# Refining a minibinder against a mycobacterial sulfate transporter

The target was a sulfate transporter from Mycobacterium, possibly just one domain of it, and the binder was a 91-residue miniprotein. All structures and binding effects here are computed, and only experiments could confirm them.

Target sequence: MSATIARPASNLTPRYRTTAIDCGAAHIRAHCRHLAIVVTIEGTIDAGNIDRVTDYIRQCSLVKNAVVLDLSGVTSFDPSAISMLYVLDDSCRAAGVEWALVPSLHVLDVLGSTGHETVFPLTHSAREALHNFADMISRRRELLLPLIKKTA

Starting design: SKERKVEVGGDIYTWTIDPNGKVDIAGKIKRGDVTVILDAYVKVEGNTIYVLYADIYPEEEADKKEFMKIANKVAKNFDELLKKVLKQINQ

Predicted complex (target, then binder):
Amino acid sequence: MSATIARPASNLTPRYRTTAIDCGAAHIRAHCRHLAIVVTIEGTIDAGNIDRVTDYIRQCSLVKNAVVLDLSGVTSFDPSAISMLYVLDDSCRAAGVEWALVPSLHVLDVLGSTGHETVFPLTHSAREALHNFADMISRRRELLLPLIKKTA
Amino acid sequence: SKERKVEVGGDIYTWTIDPNGKVDIAGKIKRGDVTVILDAYVKVEGNTIYVLYADIYPEEEADKKEFMKIANKVAKNFDELLKKVLKQINQ
Repeated sequence: MSATIARPASNLTPRYRTTAIDCGAAHIRAHCRHLAIVVTIEGTIDAGNIDRVTDYIRQCSLVKNAVVLDLSGVTSFDPSAISMLYVLDDSCRAAGVEWALVPSLHVLDVLGSTGHETVFPLTHSAREALHNFADMISRRRELLLPLIKKTA
Repeated sequence: SKERKVEVGGDIYTWTIDPNGKVDIAGKIKRGDVTVILDAYVKVEGNTIYVLYADIYPEEEADKKEFMKIANKVAKNFDELLKKVLKQINQ
């Protein structure tokens, strides 16, 4: 007796789409994943590049998809860069999508020293964030199924 | 829970059960300069596997044709992988 596999009718299509850009001392990559866009930033975010970095992540949030902002590779994070996190939070809220922040120790230090340690949706990794998004979507579908079947 | 291994098509995949009771399945398939990642997250109820998340993507920037060749093989083997994982869970 073979197992039953329940998945969307769409096939498991490999996802190659990746973009990359340098914003001064920051290297930014965006990967379109199944449930979210994963934006990874490495290096330095400071007053010199914050406008370009913020514009890039805002563009990524316009796709009406959940966002993972992975800052685990950020080694220097100016307190003024907290504005970038508020911009993303506002954009995701306006679009009705979830987002998650993967901090580095440097980012955590700045969030703590400025009183922002509980303001943003922190997660331990992009993988954890994506699995949490999948859980939320699955739970919403389970809650809606009785309502949909009611009209049949 | 403890990481387990399963082989499909000559490639090794790993899986574990996370704190939410879901199954976390991973693969890292290297061929020359290209590394292909499989990330799957599934819910198992009895003999049914519900795929909550599944993705196949390159670990690093890679040649598209080389990536797609490997990734398409991984995609073709995915249902067999899930069935083998289920079999190990039921043991």

The starting binder's fifth strand ran alongside the target's extended N-terminal segment, pairing backbones with target Thr4, Ala6 and Arg15. Its helix covered the same segment, resting on target Ile5, Leu12, Pro14 and Tyr16. Its third and fourth strands faced a target helix, forming salt bridges with Arg127, Asp135 and Glu142 there.

Each variant was built from, and compared with, the best design so far, called the working design.

## 1. F78Y

Phe78, in the binder's helix, packed against target Leu12. The F78Y form was predicted to grip the target more tightly, and it became the working design.

Tyrosine kept the Leu12 contact while adding a hydroxyl. Elsewhere, binder Asp39 traded a hydrogen bond to target His131 for a salt bridge with target Arg33, and binder Tyr41 and Tyr53 reached target Ala134. The hydroxyl had no evident partner, so a subtle reseating may explain the gain.

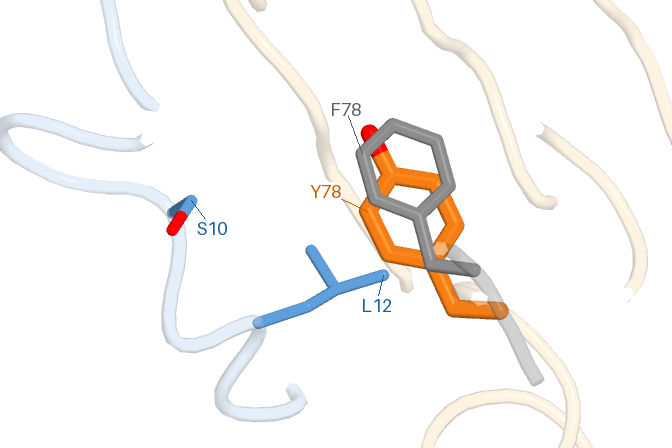
F78Y beside target Ser10 and Leu12, with the old side chain in gray, the new one in orange and target residues in blue. Only one of the repeated predictions is pictured each time, with dashes for its possible hydrogen bonds; some don't hold up in repeat predictions, and the text doesn't count them.

## 2. E61V

Glu61, in the loop before the binder's helix, only grazed target Thr18, Thr19 and Ala20. The model's read on E61V was a probable gain in affinity, and the mutation was carried forward.

Valine settled against target Thr19 and Ala20, and nearby binder Pro58 gained contact with target Thr18. This uncharged stretch of strand probably suits a compact hydrophobic group better than a carboxylate, which is costly to pull out of water.

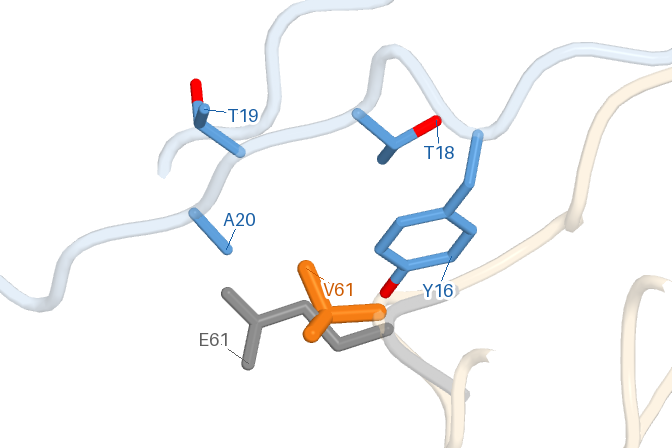
E61V with target Tyr16, Thr18, Thr19 and Ala20.

## 3. Y50F

Tyr50, on the binder's fifth strand, lay against target Ala6. Y50F was computed to have an essentially neutral influence on binding and was not kept.

Phenylalanine made the same contact, suggesting that the hydroxyl contributed little.

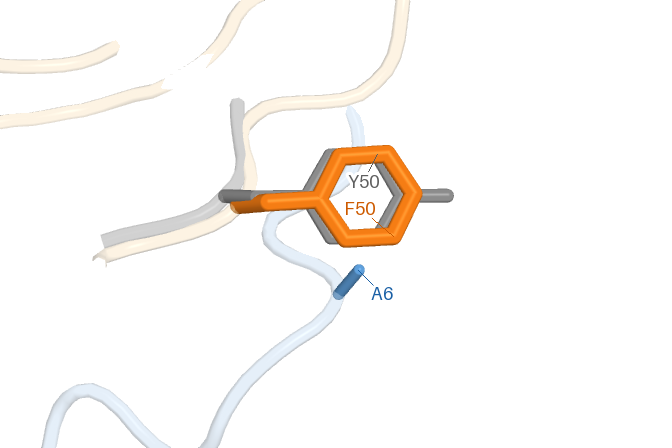
Y50F next to target Ala6.

## 4. A26G

Ala26, on the binder's third strand, just brushed target Arg127. Under A26G, predicted affinity held steady, and the working design was unchanged.

Glycine had no lasting contact with the target. The missing methyl group had probably been too peripheral to matter.

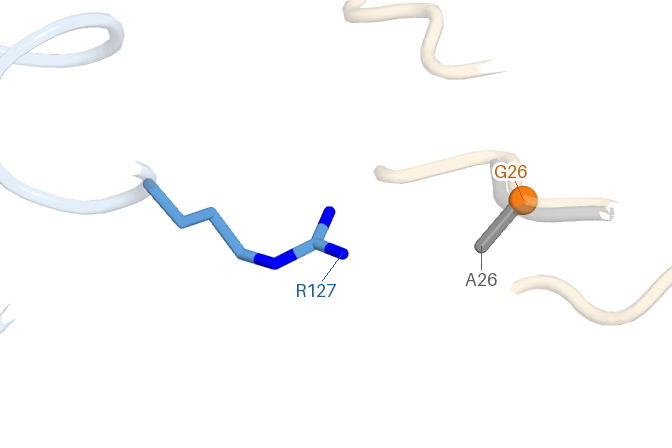
A26G near target Arg127.

## 5. R4K

Arg4, on the binder's first strand, made no consistent contact with the target. With R4K, the expected affinity stayed about where it was, so arginine remained.

Lysine also stayed clear of the target, and the swap preserved the positive charge.

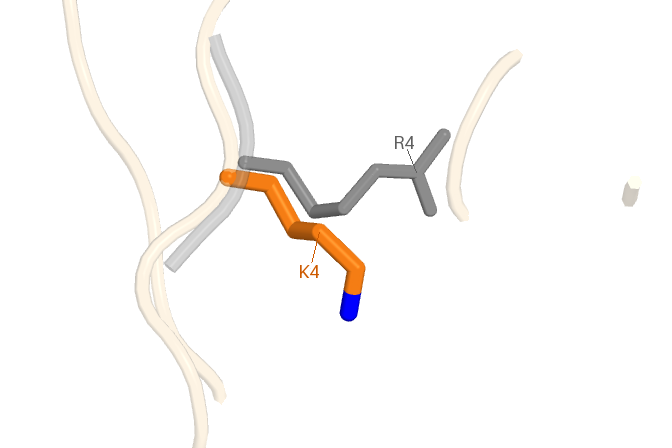
R4K, with no target residue close enough to be drawn.

## 6. V61I+K64E

Binder Val61 touched target Thr19 and Ala20, while Lys64, early in the binder's helix, rested on target Tyr16. Once V61I+K64E was introduced, the modelled interaction strengthened, and both mutations joined the working design.

Isoleucine extended the packing to target Thr18, and glutamate still lay against Tyr16, although binder Val51 lost its backbone bond to target Ala6. The extra carbon at position 61 may have covered the strand better, and a negative charge may suit this arginine-rich region of the target. Neither mutation can be credited alone.

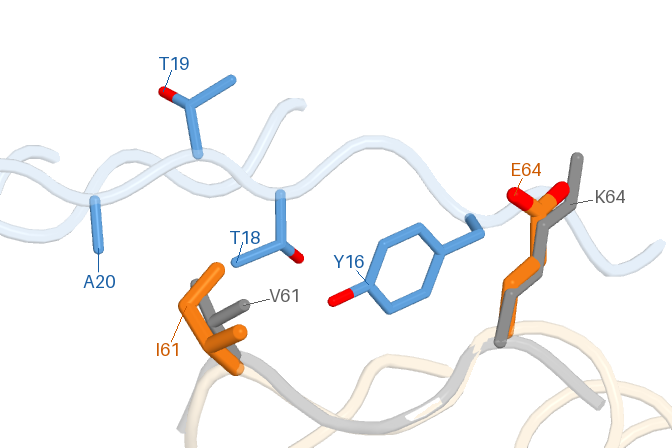
V61I+K64E with target Tyr16, Thr18, Thr19 and Ala20.

## 7. I61V+Y78F

Binder Ile61 spanned target Thr18 to Ala20, and binder Tyr78 packed on target Leu12. The I61V+Y78F form was predicted to hold the target less tightly and was set aside.

Valine no longer reached Thr18, while phenylalanine kept Leu12. The loss agreed with the earlier gains involving these positions, but could not be divided between the two reversions.

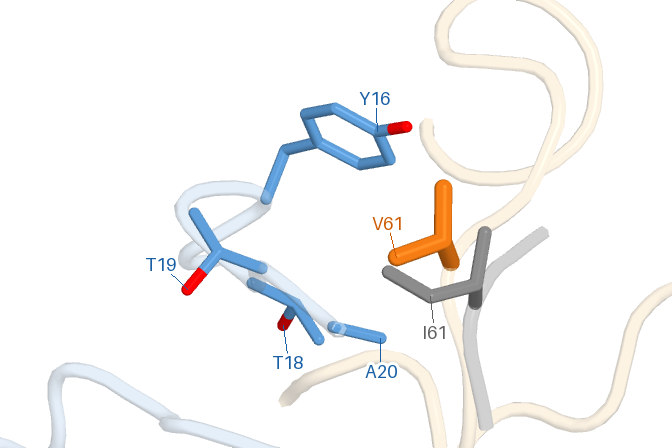
I61V with target Tyr16, Thr18, Thr19 and Ala20.

## 8. I61D+M68E

Binder Ile61 covered target Thr18 to Ala20, and Met68, in the binder's helix, lay on target Pro14 and Arg15. The read on I61D+M68E was a probable large loss in affinity, and it was dropped.

Aspartate only skimmed target Ala20, and Glu68 found no stable partner. Binder Glu60 also lost its hydrogen bond to target His27. Putting charges in place of two hydrophobic side chains probably undid their packing, though their separate costs are unknown.

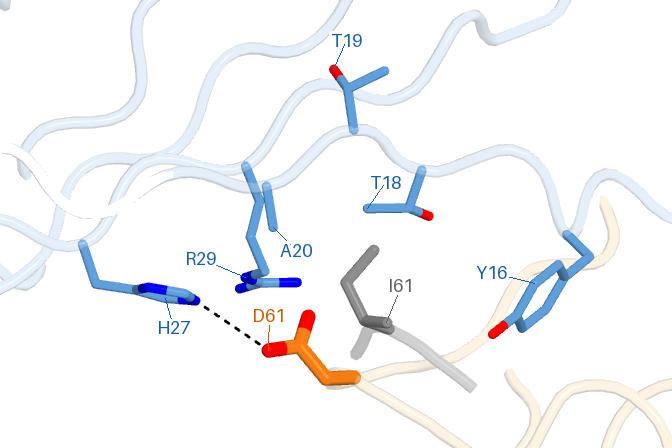
I61D with target Tyr16, Thr18, Thr19, Ala20, His27 and Arg29.

## 9. A54Q

Ala54, on the binder's fifth strand, sat at the edge of contact with target Leu12 and His34. A54Q was computed to disfavor binding strongly, so alanine stayed.

Glutamine packed on Leu12 and hydrogen-bonded to the backbone of target Ser10. However, binder Asp24 lost its hydrogen bond to target His131, and binder Asp39 its salt bridge with target Arg33. Making room for the longer side chain may have shifted the sheet, outweighing the new local contacts.

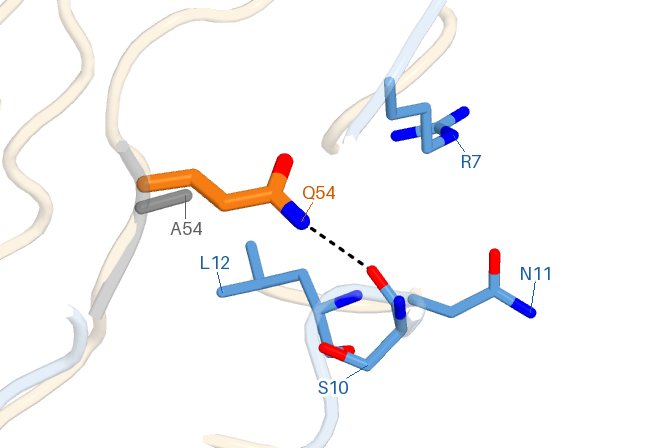
A54Q among target Arg7, Ser10, Asn11 and Leu12.

## 10. I49L

Ile49, on the binder's fifth strand, by now lay only loosely against target Thr4, Ile5 and Ala6. Under I49L, computed affinity was little changed, and the mutation was not adopted.

Leucine packed on target Ile5, but the two similarly hydrophobic isomers apparently served about equally well.

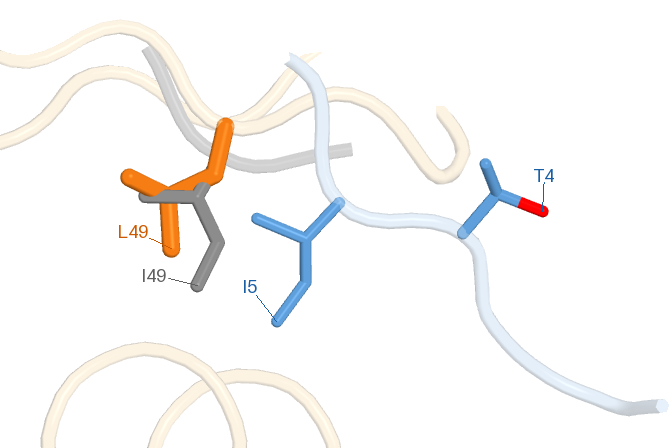
I49L beside target Thr4 and Ile5.

## 11. D39Y+E60H

Asp39, on the binder's fourth strand, formed salt bridges with target Arg33 and Arg127. Binder loop residue Glu60 hydrogen-bonded to target His27 and paired with target Arg29. With D39Y+E60H, predicted affinity fell sharply, and the variant was discarded.

Tyrosine packed on Arg127 and hydrogen-bonded to target His131, while histidine scarcely reached Arg29. Removing both carboxylates from this basic surface was the likely cause, though either could have dominated.

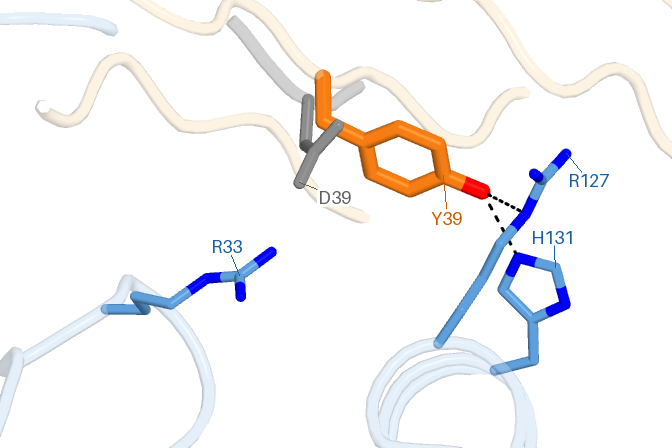
D39Y with target Arg33, Arg127 and His131.

## 12. Y53R

Tyr53, on the binder's fifth strand, nestled among target His34, Leu35, Leu130 and His131. Once Y53R was introduced, the modelled interaction weakened greatly, so tyrosine was retained.

Arginine kept much of the packing but lost His131 and brought a positive charge close to target Arg33. Repulsion, along with the loss of a broad ring against the leucines, probably accounted for the drop.

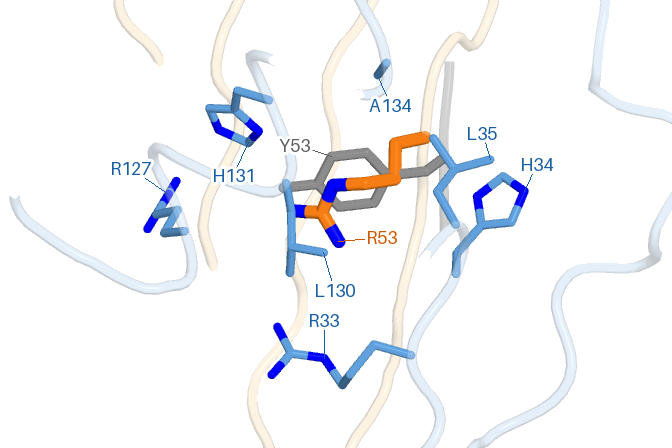
Y53R among target Arg33, His34, Leu35, Leu130 and His131.

## 13. E64L+L82Y

In the binder's helix, Glu64 rested on target Tyr16 and Leu82 on target Ile5. The E64L+L82Y form was predicted to grip far less tightly and was not kept.

The binder took a different pose, with Leu64 against target Tyr56 and Gln59, although Tyr82 still touched Ile5. A new hydrophobic patch or the bulkier ring may have disturbed the fit, but contacts in a changed pose cannot say which.

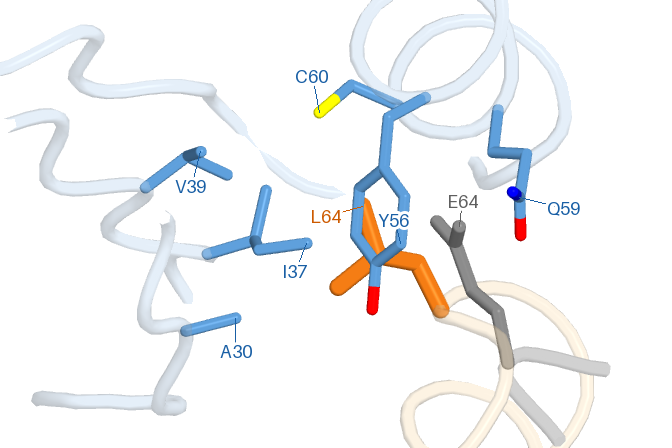
E64L, with the old binder laid onto the new pose, near target Ile37, Val39, Tyr56 and Gln59.

## 14. Y53H+D55E

Binder Tyr53 packed on target His34, Leu35, Leu130 and His131. Asp55, on the same binder strand, paired with target Arg33 and hydrogen-bonded to the His34 backbone. The model's verdict on Y53H+D55E was a probable steep loss in affinity, and the working design stood.

Histidine retained only Leu35. Glutamate kept the salt bridge but lost the backbone bond. A smaller, more polar ring and an overlong acid could each have spoiled the fit.

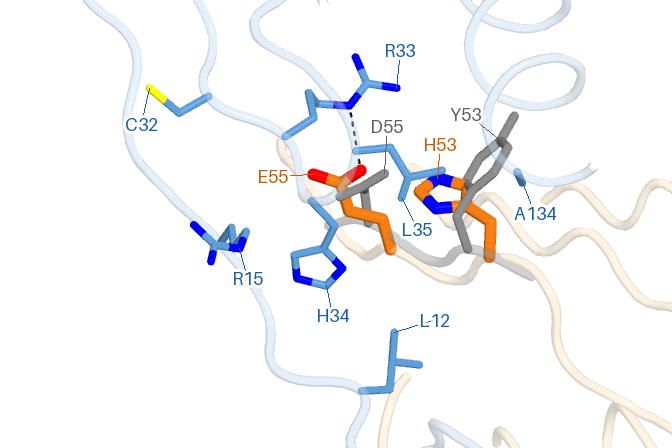
Y53H+D55E with target Arg33, His34, Leu35 and Ala134.

## 15. E59Q+E64S

Binder loop residue Glu59 hydrogen-bonded through its backbone to target Arg29, and binder Glu64 lay on target Tyr16. E59Q+E64S was computed to work heavily against binding and was left behind.

Glutamine only grazed target Arg29 and His31, while serine still touched Tyr16. Binder Glu60 lost its bond to target His27. Removing two negative charges may have loosened the loop's hold on this basic region, although the contacts only partly explain so large a drop.

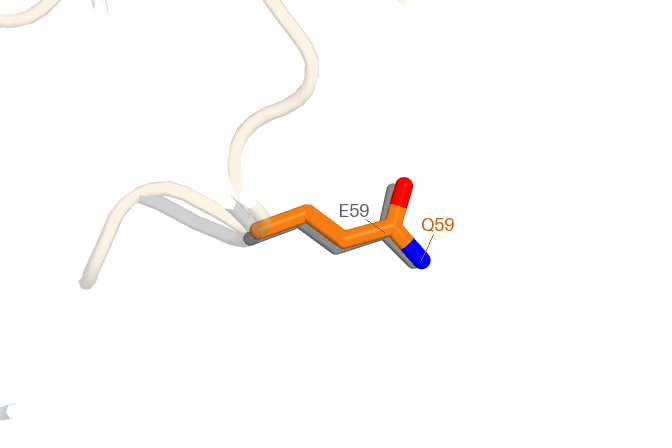
E59Q, with no target residue near enough to be shown.

## 16. E60Y

Binder Glu60 packed against target His27 and Arg29, hydrogen-bonding to the first and forming a salt bridge with the second. Under E60Y, predicted affinity went down steeply, so glutamate stayed.

Tyrosine made no sustained target contact, and binder Pro58 came away from target Thr18. This single mutation suggested that the carboxylate anchors the loop, consistent with the earlier variant carrying histidine here.

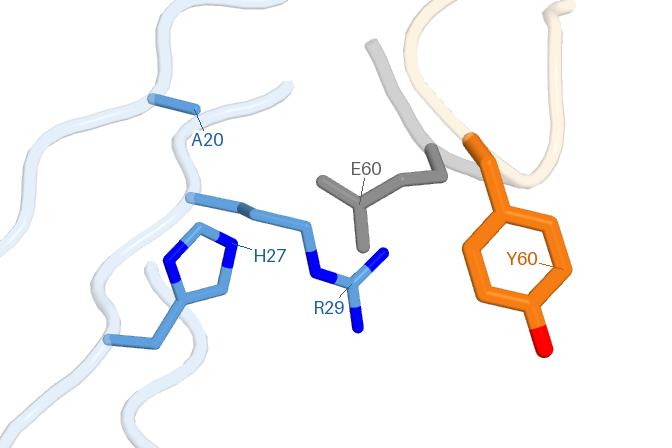
E60Y near target Ala20, His27 and Arg29.

## 17. K22R

Lys22, on the binder's third strand, formed a salt bridge with target Asp135. With K22R, the expected affinity remained much the same, and the mutation was not carried forward.

Arginine preserved the bridge, though binder Asn20 lost its hydrogen bond to Asp135. Either positive side chain seemed adequate.

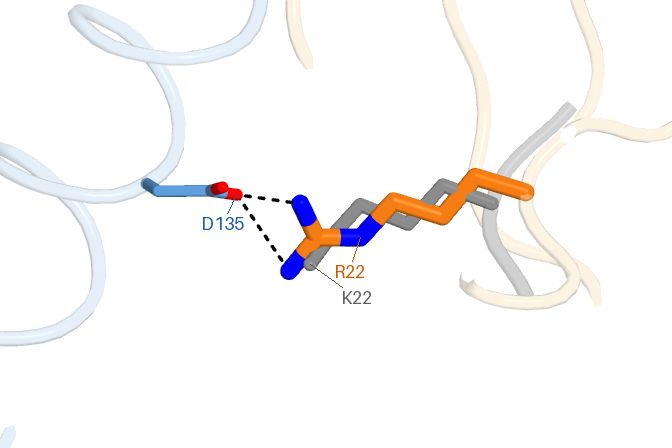
K22R with target Asp135.

## The final design

The best design overall was variant 6, carrying E61I+K64E+F78Y relative to the start. It was predicted to bind far better than the starting design, with a confidently modelled interface.

Final design: SKERKVEVGGDIYTWTIDPNGKVDIAGKIKRGDVTVILDAYVKVEGNTIYVLYADIYPEEIADEKEFMKIANKVAKNYDELLKKVLKQINQ

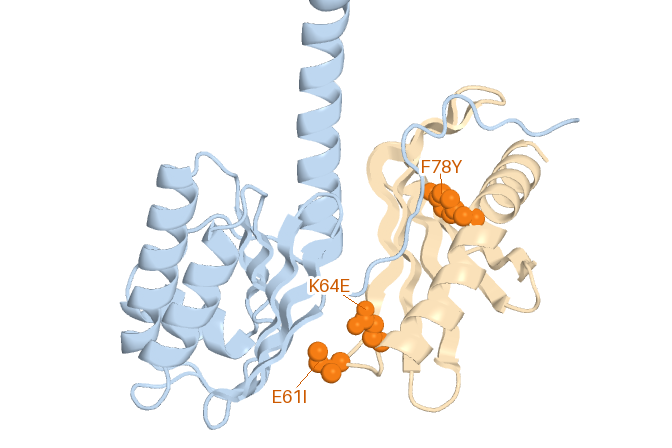
The final complex, with the target in pale blue, the binder in pale orange and side chains that differ from the start as orange spheres.

## What this target wants

The predictions favor acidic binder residues facing the target's basic surface. The clearest case is binder Glu60, against target His27 and Arg29. Binder Asp39 and Asp55, near target Arg33, and Glu59 and Glu64 also appear worth keeping, though they were changed only in pairs of mutations. Binder position 22 can hold lysine or arginine opposite target Asp135.

They also favor well-fitted packing: a branched hydrophobic residue at binder position 61 over target Thr18 to Ala20, tyrosine at 53 against target Leu35 and Leu130, and tyrosine at 78 by target Leu12. Binder Met68 and Leu82 probably help hold the target's N-terminal segment, while positions 4, 26, 49 and 50 tolerate conservative changes.

The predictions argue against a positive charge at binder position 53, a long side chain at 54, acids at 61 and 68, and aromatic replacements for the carboxylate at 60.